User: A tryptophan lies among the strands at this site on Protein yippee-like, close to a loop carrying a leucine and a serine.

The target sequence is MGKEFQEYLNCSQIYACEVCKAHLTSQSQLISKTFSGRFGRAFLFKTVINSKLGNPEEKILLSGLYIVRDLFCKSCDLLIGWKYDKAYEESQKYKEGKFILERNQIIKLEWDT

The starting minibinder is DEEDEERTFDLIRTRREERRLANGELPRELIRQLARSPRDRRRVEAGLRRARRMLRERFAREQ

Here is the predicted structure of the unmutated complex.
């Protein structure tokens, strides 16, 4: 664990990388649980930490045209989701700047349970 | 409730998968895994038809 600094979230409900347990985001950052991605259910978040982005790519998704980037766990390089850089459809603009985490690539950490 | 919630299906595809879709291949296994209801299935299929149309136009311009 000496490769990079990791930030720690001070919250009761944290989402972490399933493999290396680095903290990625918190329940307070959750926008929606009703997304579906390549590997099943996916969650939309306002911010994600301890992560790194791939190159922007223009992609045609089921809801329209976007610029997206792959999102990786900074610590273990697990592909954990994507970031919406741009949504060309007006109805989809709320996604811009936001992050998707695939449910199967994350685990929820709770201190009391 | 889950039955009334509108689900968003945004599938990141490789270039190979995009070409397959443009050529008329339907990812039925993926639809089966993701769609929990006839409404979900209709929405996924409608989205795939739109994506196929846009991809066919893109690839036609690149050729």
């Amino acid at each position: 664990m000496g490769k990079e600094f990791q930030e720690y979230l001070n919250c009761s409900q944290i989402y972490a990388c399933e493999v290396c347990k680095a903290h990625l985001t918190s329940q307070s950052q959750l926008i929606s649980k009703t997304f579906s991605g390549r590997f099943g259910r996916a969650f939309l978040f306002k911010t994600v930490i301890n992560s790194k982005l791939g190159n922007p790519e223009e992609k045609i998704l089921l809801s329209g045209l976007y610029i997206v980037r792959d999102l990786f766990c900074k610590s273990c390089d697990l592909l954990i989701g994507w970031k919406y850089d741009k949504a060309y459809e007006e109805s989809q603009k709320y996604k811009e700047g936001k992050f998707i985490l695939e449910r199967n690539q994350i685990i929820k950490l709770e201190w009391d349970t | 409730d889950e039955e009334d919630e509108e689900r968003t299906f945004d599938l990141i595809r490789t270039r190979r998968e995009e070409r397959r879709l443009a050529n008329g291949e339907l990812p039925r296994e993926l639809i089966r895994q993701l769609a929990r209801s006839p409404r979900d299935r209709r929405r996924v299929e409608a989205g795939l038809r739109r994506a196929r149309r846009m991809l066919r136009e893109r690839f036609a311009r690149e050729q």

How do they meet?

Reply: The tryptophan is target W82, and binder I12 rests against it and target L61. Just before I12, an extended binder loop pairs its backbone with target T34 and S36. The binder's third helix covers target I60 and L62. All structures and binding outcomes here are computational estimates, and none has been measured.

User: What does R13→M do to the starting binder?

Reply: Binder R13, in the loop, hydrogen-bonds through its backbone to target K59 and also bonds to the backbone of target I60. The mutation is predicted to boost binding, so this mutant becomes the template for further changes. M13 only grazes target R38, K59 and I60, but binder I12 shifts from target L61 to K59, and binder E18 gains a salt bridge to K59. The benefit may come from these neighbors resettling.

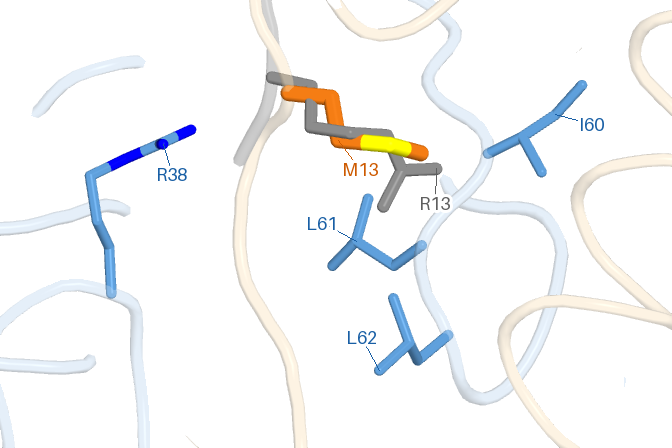
R13→M is shown with the old side chain in gray, the new one in orange, and target R38, I60, L61 and L62 in blue. Only one of the repeated predictions is pictured each time, with dashes for its possible hydrogen bonds; a bond that most other predictions lack is treated as absent in the text.

User: What about D10→L?

Reply: In the loop, binder D10 hydrogen-bonds to target S63 and Y84, forms a salt bridge with K95, touches L61 and pairs backbones with S36. The mutant ranks far lower and is dropped. Leucine keeps the backbone pairing and meets target F35, W82 and I100, but the polar side-chain network is gone. Nonpolar contact apparently cannot replace a carboxylate that satisfies those hydroxyls and the lysine's charge.

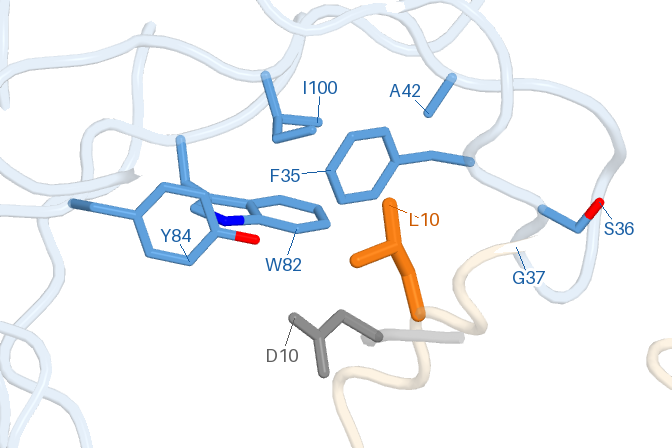
D10→L is shown with target F35, S36, G37, A42, W82, Y84 and I100.

User: How does L48→P fare?

Reply: Binder L48, in the third helix, leans on target L62. Proline is predicted to be strongly deleterious, so leucine stays. P48 still reaches L62, but binder L11 loses its contact there. Proline lacks the amide hydrogen a helix needs, so it probably distorts the structure around that target leucine.

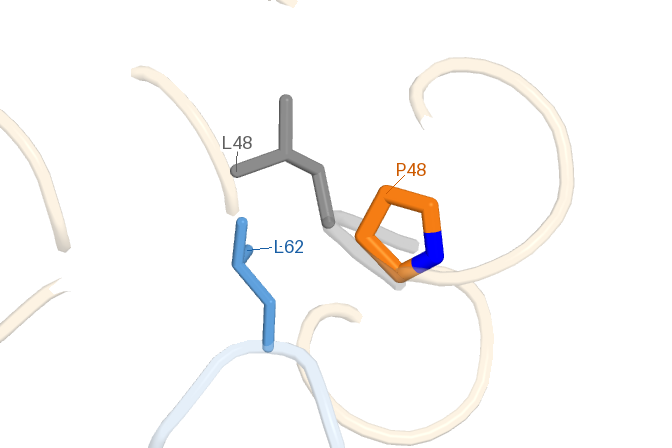
L48→P is shown beside target L62.

User: And E18→R?

Reply: Binder E18, in the first helix, has the salt bridge to target K59. This mutant underperforms in silico, leaving the template as it is. Arginine puts a positive charge near the lysine, likely turning attraction into repulsion.

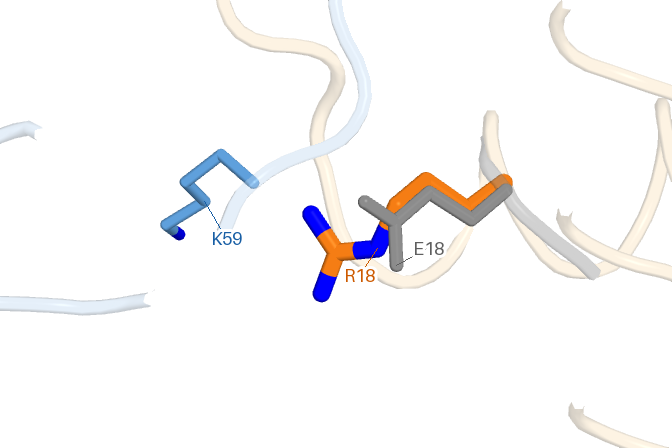
E18→R is shown beside target K59.

User: What happens with F9→Q?

Reply: Binder F9 lies in the loop against target S36. The mutation is predicted to diminish binding and is not kept. Glutamine only brushes target S36, L62 and S63, although binder L34 gains contact with S36. Losing the ring's packing may contribute.

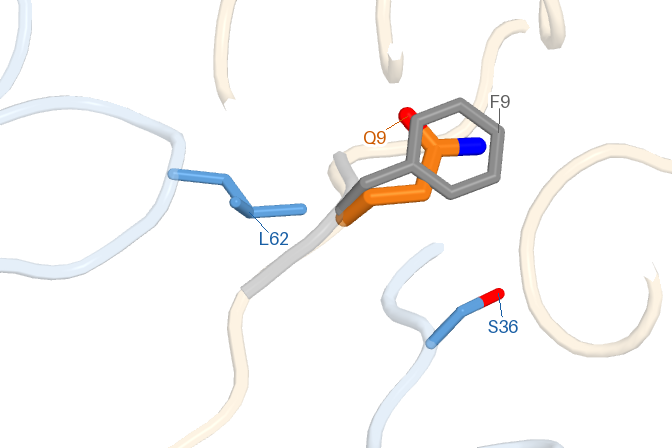
F9→Q is shown with target S36 and L62.

User: And F9→I, at the same position?

Reply: This also removes the ring resting on target S36. It is predicted to be neutral, and the template keeps F9. Isoleucine hardly reaches target S36 or L62, so the ring's contact seems dispensable. Perhaps its beta-branched shape compensates by favoring an extended backbone.

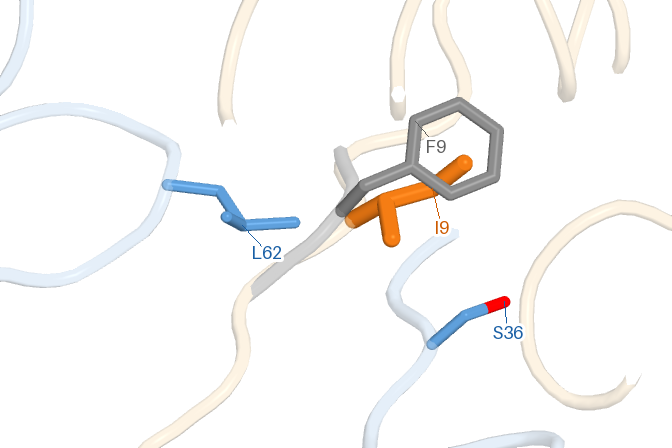
F9→I is shown with target S36 and L62.

User: What does E18→K do?

Reply: It replaces the binder glutamate paired with target K59. The mutant is expected to be a much weaker binder, so E18 stays. K18 finds no lasting partner on the target. Both positive replacements forfeit the salt bridge, suggesting that the negative charge matters, though the contacts do not explain why lysine costs more.

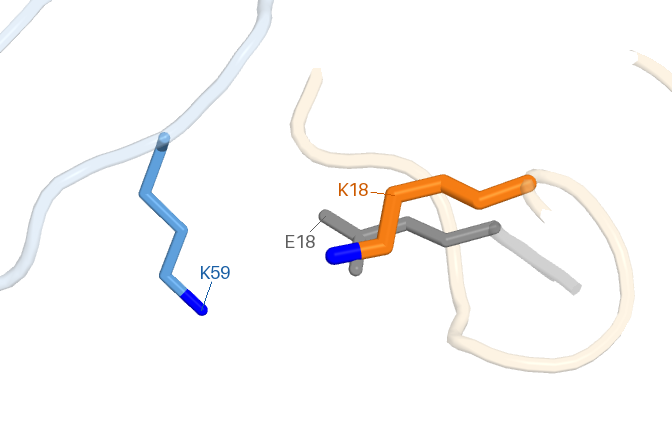
E18→K is shown beside target K59.

User: How about F9→L?

Reply: Here leucine replaces the binder ring next to target S36. The mutant ranks lower and is set aside. L9 skims target S36, L62 and S63. Binder I12 gains contact with target L61, as it does with F9→I, so the contacts scarcely separate those mutants. Backbone preference could, since phenylalanine and isoleucine suit extended chains better than leucine or glutamine.

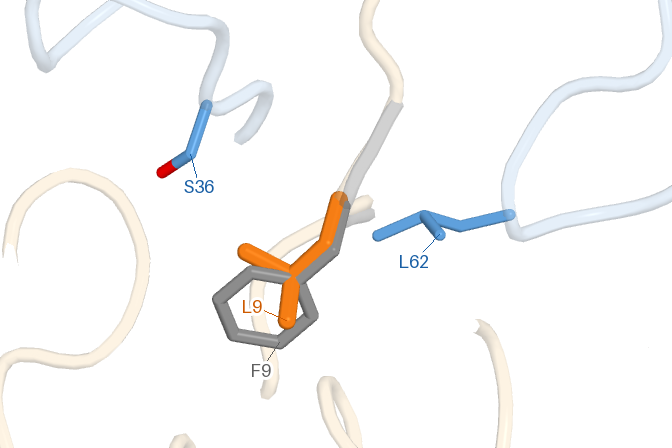
F9→L is shown with target S36 and L62.

User: What comes of I12→M + M13→G?

Reply: In the template's loop, I12 nestles against target K59, V68 and W82 and bonds through its backbone to R38, while M13 makes only glancing contact. The pair is predicted to diminish binding sharply, and neither is kept. M12 retains those packing partners, and G13 grazes target R38 and K59. An unbranched side chain followed by glycine may loosen the loop, but the loss cannot be assigned to either alone.

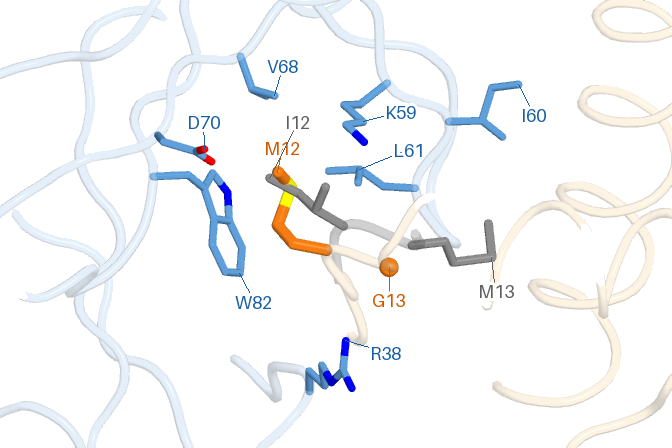
I12→M + M13→G is shown with target R38, K59, I60, L61, V68, D70 and W82.

User: And M13→L by itself?

Reply: Binder M13 lightly touches target R38, K59 and I60. Leucine underperforms in silico, so methionine remains. L13 also makes little contact, and the bridge from binder E18 to target K59 disappears. That bridge is absent with arginine at 13 too, so methionine may help by accommodating its neighbors.

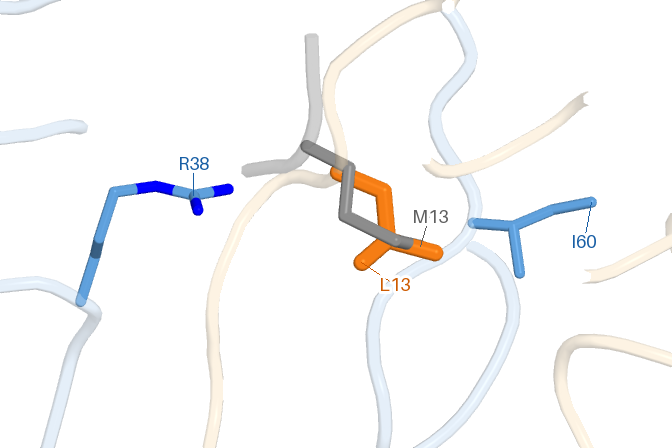
M13→L is shown with target R38 and I60.

User: What about L34→F + L55→R?

Reply: Binder L34, in the second helix, touches target G37, and binder L55, in the third, sits on target I60. Together the mutations are predicted to be deleterious and are dropped. F34 spreads across target S36, G37 and R38, while R55 keeps I60 and adds a salt bridge to target E58. However, binder M54 loses I60 and binder E18 loses K59. Those losses may outweigh the gains, though neither mutation is tested separately.

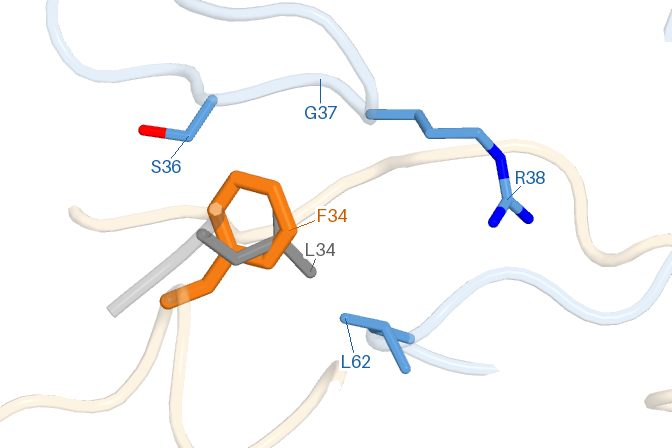
L34→F is shown with target S36, G37, R38 and L62.

User: How does L11→P turn out?

Reply: Binder L11, in the loop, contacts target R38 and L62. The mutant outperforms the template in silico and takes its place. P11 holds those contacts and adds target G37, while binder I12 returns to target L61 from K59 and V68. Proline restricts the backbone and plausibly holds this loop near its bound shape.

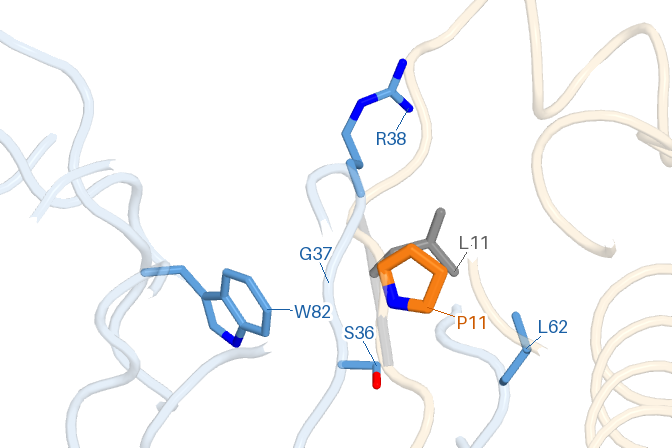
L11→P is shown with target S36, G37, R38, L62 and W82.

User: And E6→P?

Reply: Binder E6, early in the loop, has only faint contact with target T34. The mutant ranks about level with the template and is not adopted. P6 is just as marginal, suggesting that this side chain matters little. A salt bridge appears between binder E2 and target R41 without evident benefit.

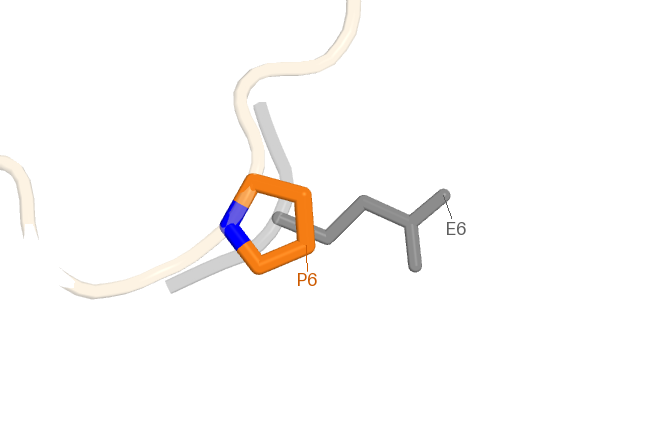
E6→P is shown with no target residue near enough to draw.

User: What does R50→K do?

Reply: Binder R50, in the third helix, hydrogen-bonds to the backbone of target L62. The swap is predicted to be neutral, so arginine stays. Lysine instead forms a salt bridge with target E89, probably an even trade of polar interactions.

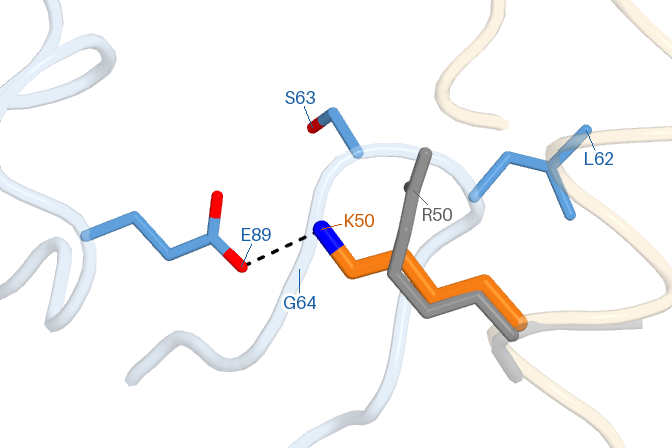
R50→K is shown with target L62, S63, G64 and E89.

User: How about P27→A + R28→E?

Reply: Both sit in the binder's second helix without persistent target contact. The pair is predicted to be beneficial, and this mutant becomes the template. Neither new residue engages the target, but binder E29 gains a salt bridge to target R38 and binder Q33 hydrogen-bonds to it, while binder I12 loses its backbone bond there. The helix may settle differently against R38, although which mutation is responsible is unknown.

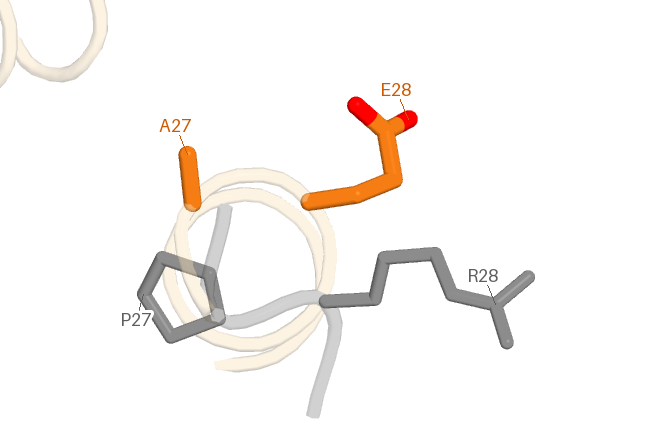
P27→A + R28→E is shown with no target residue near enough to draw.

User: And E2→R?

Reply: Binder E2, near the start of the chain, has no stable partner on the target. Predicted binding is essentially unchanged, and the template keeps E2. Arginine finds no partner either, which probably explains the indifference to charge.

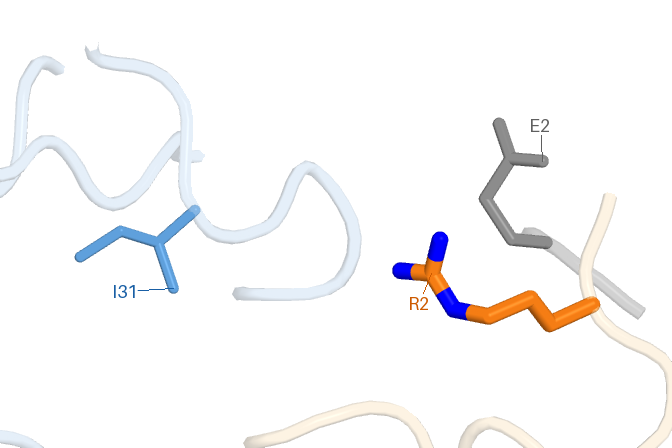
E2→R is shown with target I31, the old binder overlaid on the new pose.

User: Which design ranks highest overall?

Reply: It is the template carrying L11→P + R13→M + P27→A + R28→E. It is expected to be a much stronger binder than the starting design, and its interface is predicted with confidence.

Its sequence is DEEDEERTFDPIMTRREERRLANGELAEELIRQLARSPRDRRRVEAGLRRARRMLRERFAREQ

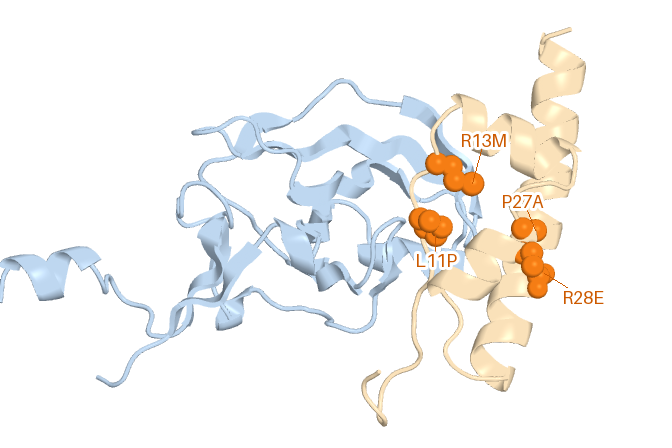
The whole final complex shows the target in pale blue and the binder in pale orange, with side chains that differ from the start as orange spheres.

User: What does this target want from a binder?

Reply: The predictions favor an extended loop whose backbone, at binder T8 and D10, pairs with target T34 and S36. Within it, they favor aspartate at 10 for target S63, Y84 and K95, phenylalanine or isoleucine at 9, and proline at 11 against target G37, R38 and L62. Isoleucine at 12 covers target L61 and W82, and methionine is the preferred residue among those tried at 13.

Around the loop, the modelled interface matches charges: binder E18 meets target K59, binder E17 and E29 meet target R38, and binder R58 meets target E58. Nonpolar side chains on the third helix complete it, with L48 on target L62 and M54 and L55 on target I60.

The predictions argue against leucine in place of D10, positive charge at 18, proline at helical position 48, and the combinations I12→M + M13→G and L34→F + L55→R. They favor preserving the polar network and the loop's shape over simply adding contacts.